Swapping side chains on a minibinder for a UBP-type domain

A methionine lies on one strand of our target, a bacterial UBP-type domain-containing protein, with two tryptophans for company. Its side chain is oily and flexible, while theirs are broad and rigid.

The target sequence is: MVTICTHLGEAHILTTDKDYCEACRKSGSRWVHLRLCLTCGHVGCCDSSPNRHASRHFRETGHPLARSIEPGERWIWCYADGGMAGEVPA

The 76-residue minibinder starts as: SKKKIKKFLRRLKKALKKEKLSSNEIKFYLRFKNAMENEGFSLYGAAMEAKKFPKDPDSFGRLYRIIKREDKKVFN

All structures and outcomes here are computed, and none is measured in an experiment. Each variant is made from the best design so far and compared with it.

We begin with M48K, in the binder's third helix. The starting design has no reliable placement on the target, so its Met48 has no contacts to describe. The variant ranks about equally for predicted binding and is not kept. Its lysine rests against target Val2, to no evident benefit.

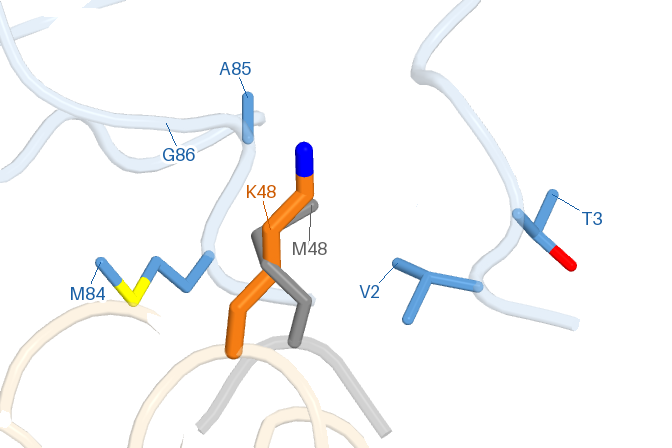
M48K near target Val2, Met84 and Ala85, with the old side chain gray, the new one orange and target residues blue. Only one of the repeated predictions is pictured each time, with dashes for its possible hydrogen bonds; the text counts only contacts that most of the models share.

D56F/P57Y/G61Y puts aromatic rings into the binder's fourth helix and the loop before it, replacing residues with no known partners. The predicted verdict is a loss. The binder still has no dependable position, so contacts cannot tell us why.

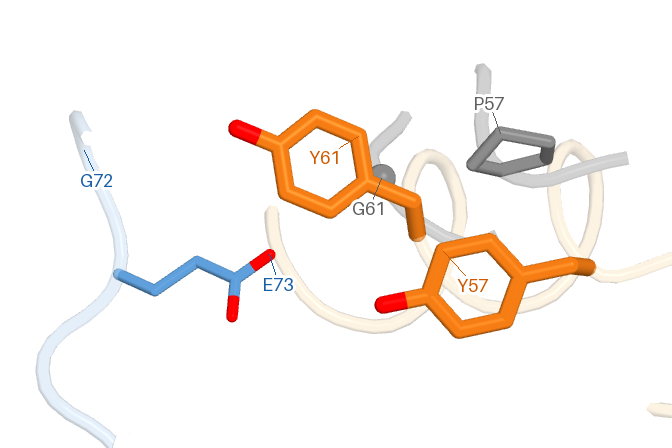
P57Y and G61Y near target Gly72 and Glu73, with the old binder overlaid on the new pose.

If we introduce D56L alone, making that same unplaced loop aspartate hydrophobic, we see looser predicted binding. How the two proteins meet remains uncertain.

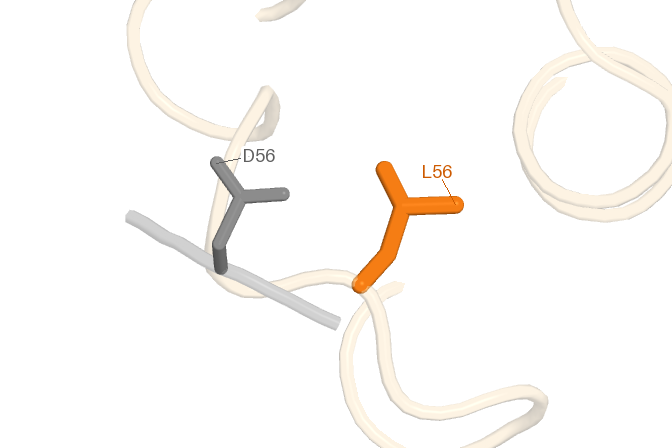
D56L, with the old binder overlaid on the new pose and no target residue close enough to draw.

G61L gives a side chain to a fourth-helix glycine whose partners are likewise unknown. Against the starting design, it ranks lower for predicted binding. Again, there is no trustworthy interface to interpret.

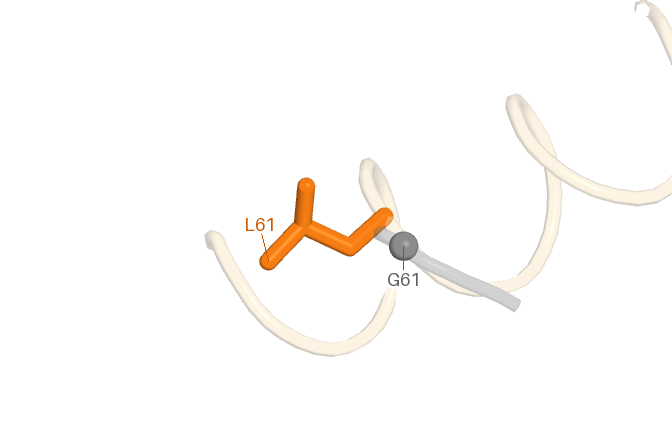
G61L, with the old binder overlaid on the new pose and no target residue in drawing range.

M48L/E49H/D56V changes two third-helix residues and the loop aspartate, none with established contacts. The computed verdict is a loss. The placement stays unresolved, and we keep the starting design.

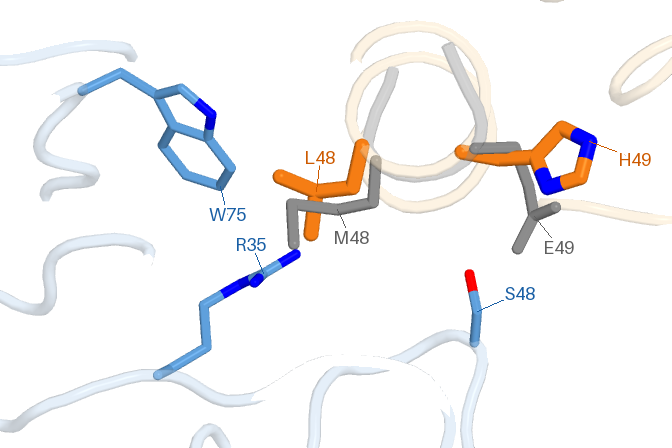
M48L and E49H near target Arg35, Ser48 and Trp75, with the old binder overlaid on the new pose.

K51S shortens a third-helix lysine, also without known partners. With this swap we see far tighter predicted binding, and it becomes the best design so far. The binder now has a defined position, with its Ser51 nestled against target Trp77, Gly83 and Met84 and hydrogen bonded to the Met84 backbone. A strand's backbone can only be reached at close range, and serine probably allows an approach that the long, charged lysine obstructs.

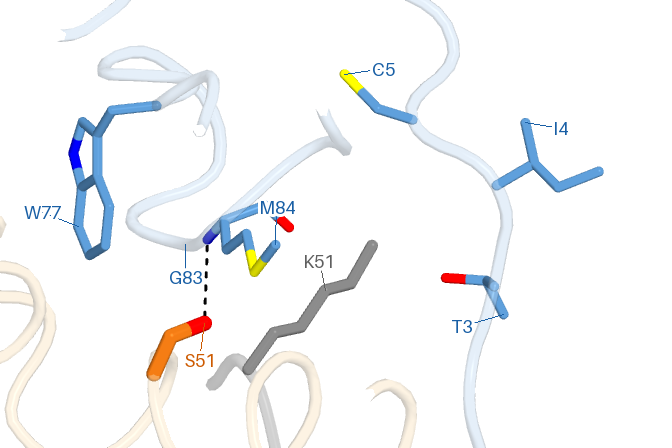
K51S beside target Trp77, Gly83 and Met84.

E49M/D58L/F60W alters three binder residues. Glu49 grazes target Met1, and Phe60 lies against target Trp75, Trp77 and Met84. Asp58 forms a salt bridge with target Arg35 and hydrogen bonds to the target loop at Asp47 and Ser48. Compared with the K51S design, this variant ranks far lower for predicted binding. It no longer docks convincingly. Leucine cannot reproduce the aspartate's polar bonds, which is a likely cause, though the bulkier tryptophan or the methionine could contribute.

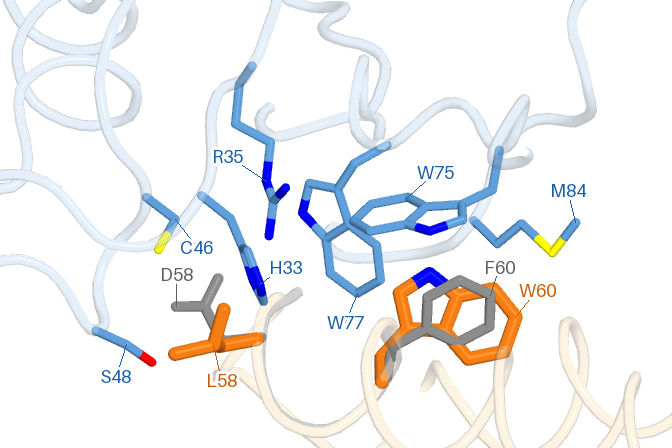
D58L and F60W near target Arg35, Ser48, Trp75 and Trp77, with the variant overlaid on the earlier design's pose.

F41K/Y44I removes two binder rings. Phe41, in a loop, touches target Val2, while Tyr44, in the third helix, meets target Met84 and Glu87 and hydrogen bonds to the latter's backbone. The predicted verdict is a gain, and both swaps carry forward. Lys41 still reaches target Val2 and Ile44 still meets Glu87, but the hydrogen bond goes, as does the packing of binder Lys55 against target Gly82. These contacts do not explain the improvement.

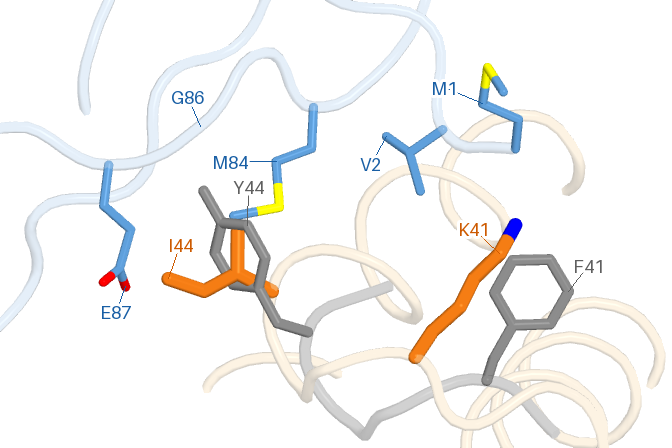
F41K and Y44I near target Val2, Met84 and Glu87.

K41R/F60I/K68L replaces the binder's Lys41 on target Val2, its Phe60 on the tryptophans, and its Lys68, which pairs with target Glu87 from the fourth helix. If we make these swaps, we see far looser predicted binding. Arg41 shifts to target Met1, Ile60 loses target Trp75, and Leu68 cannot form the salt bridge. Binder Ser51 also slips from target Trp77 and Gly83. Giving up both a broad ring and a charge pair plausibly accounts for much of the drop.

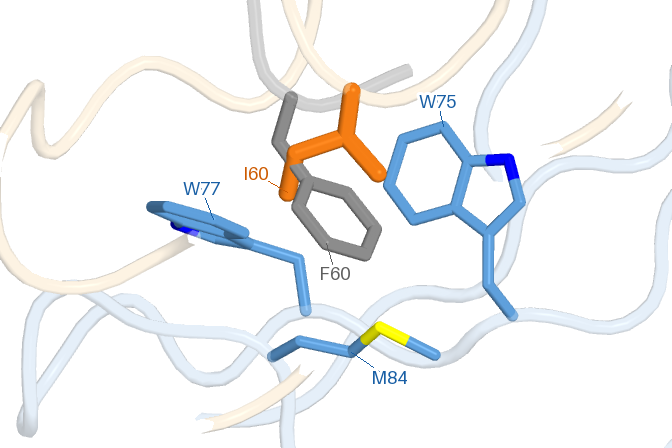
F60I beside target Trp75, Trp77 and Met84.

S51F/D56N changes the serine bonded to target Met84 and the loop aspartate that skims target Trp77. Against the best design so far, it ranks far lower for predicted binding. Binder Asn56 makes the same faint contact, while Phe51 lies over target Gly82, Gly83 and Met84 without the hydrogen bond. That makes the ring the likelier culprit.

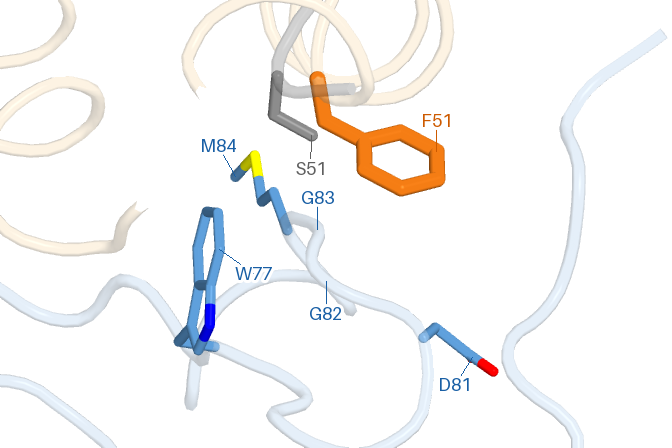
S51F near target Trp77, Gly82, Gly83 and Met84.

K41Q takes the charge off the binder lysine that leans on target Val2. The computed verdict is neutral, so lysine stays. The glutamine only brushes target Met1 and Val2, suggesting that neither charge nor close packing matters much here.

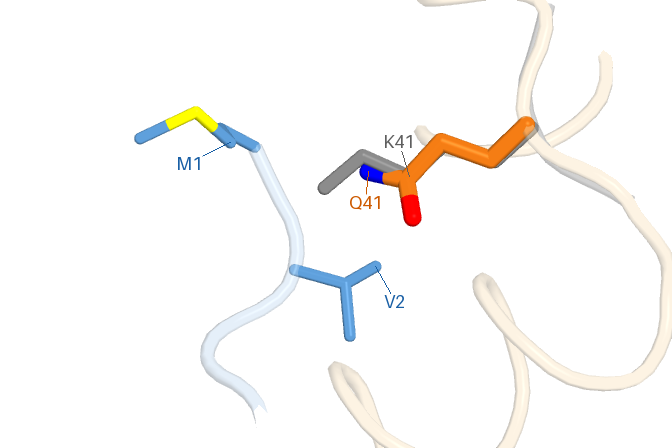
K41Q beside target Met1 and Val2.

S51A/P57A/F60A trims the binder's bonded serine along with Pro57 and Phe60, which both sit on target Trp75 and Trp77. With these alanines, we see far weaker modelled binding. The hydrogen bond disappears, Ala57 keeps only target Trp77, and Ala51 and Ala60 hardly reach the surface. Methyl groups seem too small to cover this patch, though we cannot apportion the loss.

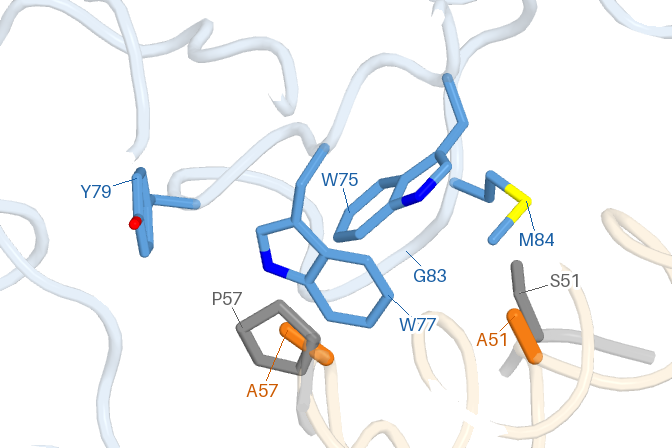
S51A and P57A near target Trp75, Trp77, Gly83 and Met84.

M48L/K52Q/K68Y replaces binder Met48, which spans target Val2, Met84 and Ala85, along with the lysines at target Gly83 and Glu87. It ranks far below the best design so far for predicted binding. Leu48 loses target Val2, Gln52 only skims target Gly82, and Tyr68 forfeits the salt bridge. Leucine's shorter reach and the missing charge pair may both count.

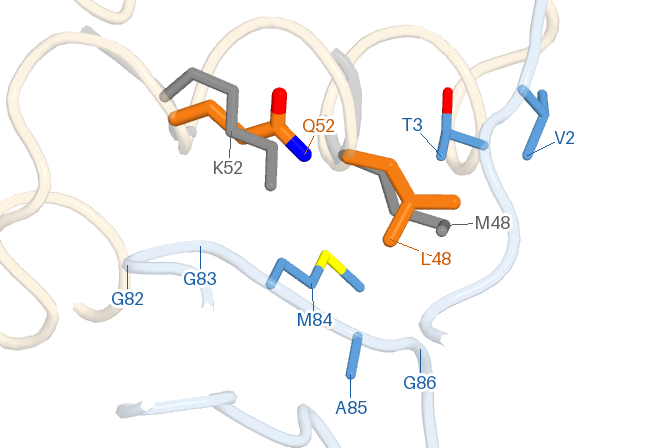
M48L and K52Q near target Val2, Gly83, Met84 and Ala85.

K41Y/S51H/P57V changes the binder's lysine on target Val2, its serine at target Met84 and its proline on the tryptophans. The predicted verdict is a large loss. Tyr41 gains a hydrogen bond to the backbone of target Met1, and Val57 keeps both tryptophans, but His51 retains only target Gly83. Losing the serine's hold is a plausible explanation.

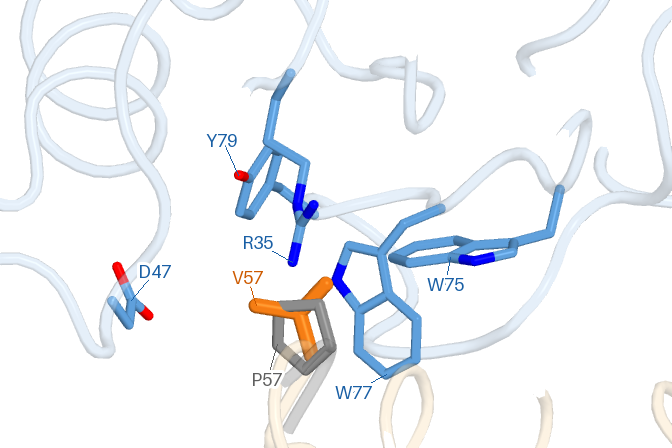
P57V near target Trp75, Trp77 and Tyr79.

S51W/R65Y replaces the same serine and binder Arg65, a fourth-helix residue salt bridged to target Glu73. If we introduce both, we see far looser predicted binding. Trp51 covers target Gly82, Gly83 and Met84 without bonding to the backbone, and Tyr65 scarcely meets target Glu73. The added bulk apparently cannot stand in for these polar interactions.

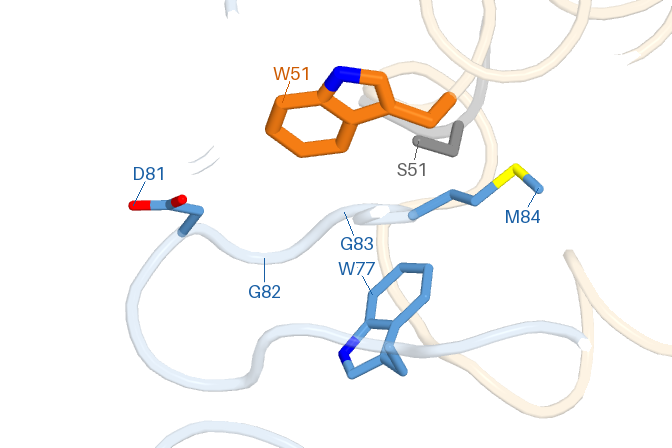
S51W near target Trp77, Gly82, Gly83 and Met84.

K55Y/K68I exchanges a binder loop lysine that grazes target Trp77 and Gly82, plus the lysine paired with target Glu87. Set against the best design so far, it ranks lower for predicted binding. Tyr55 remains a glancing contact, and Ile68 finds no lasting partner. Every variant lacking binder Lys68 has fallen back, which suggests its salt bridge is useful, although none changes it alone.

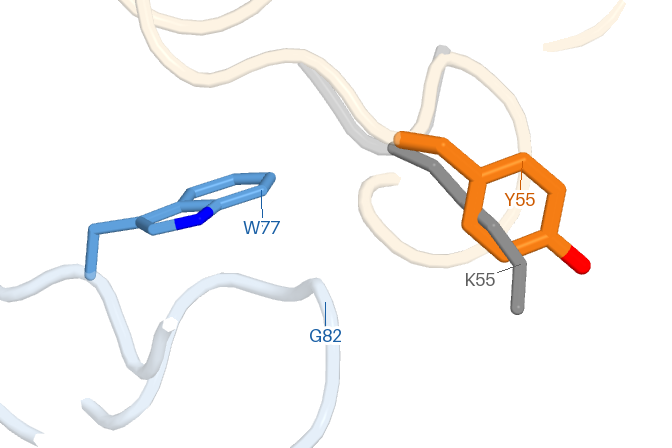
K55Y beside target Trp77 and Gly82.

G45Y/P54L/D56S works at the rim of the interface. Binder Gly45, in the third helix, just reaches target Val2, while in the loop Pro54 has no regular partner and Asp56 skims target Trp77. The computed verdict is a gain, and all three swaps are kept. Tyr45 now presses on target Val2, Leu54 and Ser56 make light contacts around target Trp77, and binder Pro57 adds target Tyr79, though Ser51 eases off Trp77. Fuller packing at the rim may be responsible, but no single swap can claim the credit.

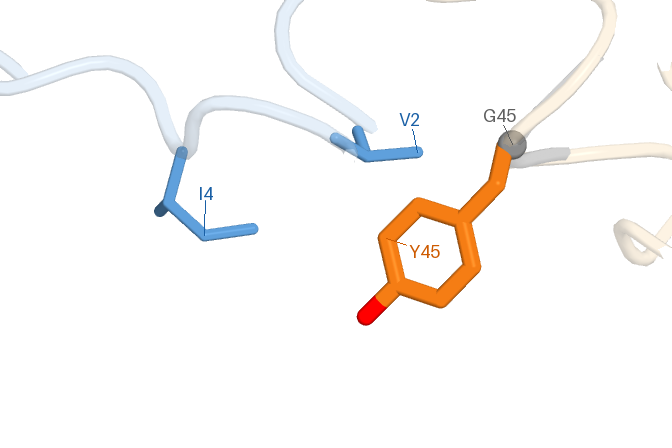
G45Y beside target Val2 and Ile4.

A47L/S51N/S56F enlarges binder Ala47, which grazes target Met84, Ser51, which bonds to it, and Ser56, which brushes target Asp47 and Trp77. With these swaps we see far weaker predicted binding. Leu47 packs against target Met84, Asn51 keeps the backbone hydrogen bond, and Phe56 stays peripheral. Elsewhere, binder Glu49 gains bonds to the target's N-terminus, while binder Lys41, Met48 and Pro57 lose target Val2, Ala85 and Tyr79 respectively. The larger side chains may shift the binder, so the hydrogen bond alone seems insufficient.

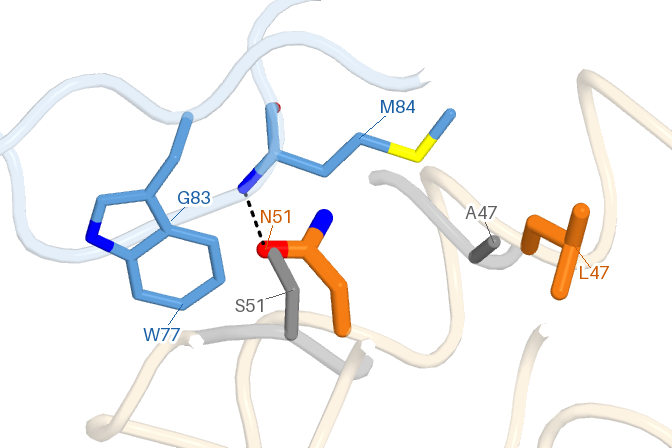
S51N and A47L near target Trp77, Gly83 and Met84.

The best design overall carries F41K/Y44I/G45Y/K51S/P54L/D56S and ranks far above the start for predicted binding, with a confidently modelled interface.

Its sequence is: SKKKIKKFLRRLKKALKKEKLSSNEIKFYLRFKNAMENEGKSLIYAAMEASKFLKSPDSFGRLYRIIKREDKKVFN

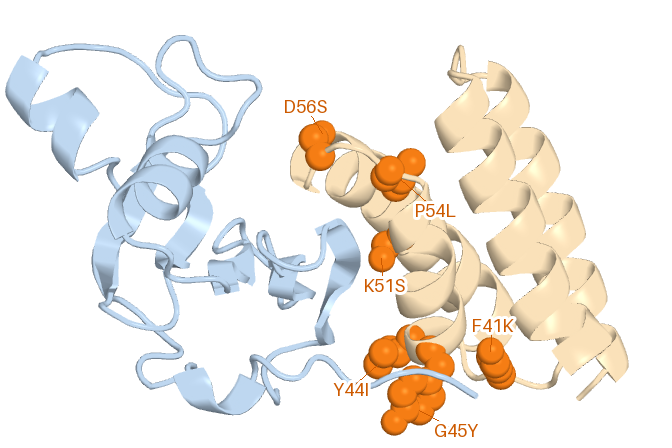
The final complex, with the target pale blue, the binder pale orange and side chains that differ from the start as orange spheres.

For this target, the predictions favor a small hydrogen-bonding residue at binder position 51, close against the backbone of target Met84. Serine there is the only swap to bring a large gain alone. Nearby, they favor binder Pro57 and Phe60 over target Trp75 and Trp77, with the long Met48 reaching across target Val2, Met84 and Ala85. Binder Ile44 and Tyr45 pack along the rim, and Tyr64, never varied, touches target Trp75 and Met84 and hydrogen bonds to Glu87. Around that core they favor matched charges: binder Asp58 with target Arg35 and the nearby loop, binder Arg65 with target Glu73, and binder Lys68 with target Glu87. Binder position 41 accepts either lysine or glutamine.

The predictions argue against enlarging the binder's Ser51 or removing its hydroxyl, shrinking its Phe60, and trading its salt bridges for hydrophobic or aromatic side chains. Most of those warnings come from combined swaps, so they are firmer as a pattern than at any single position.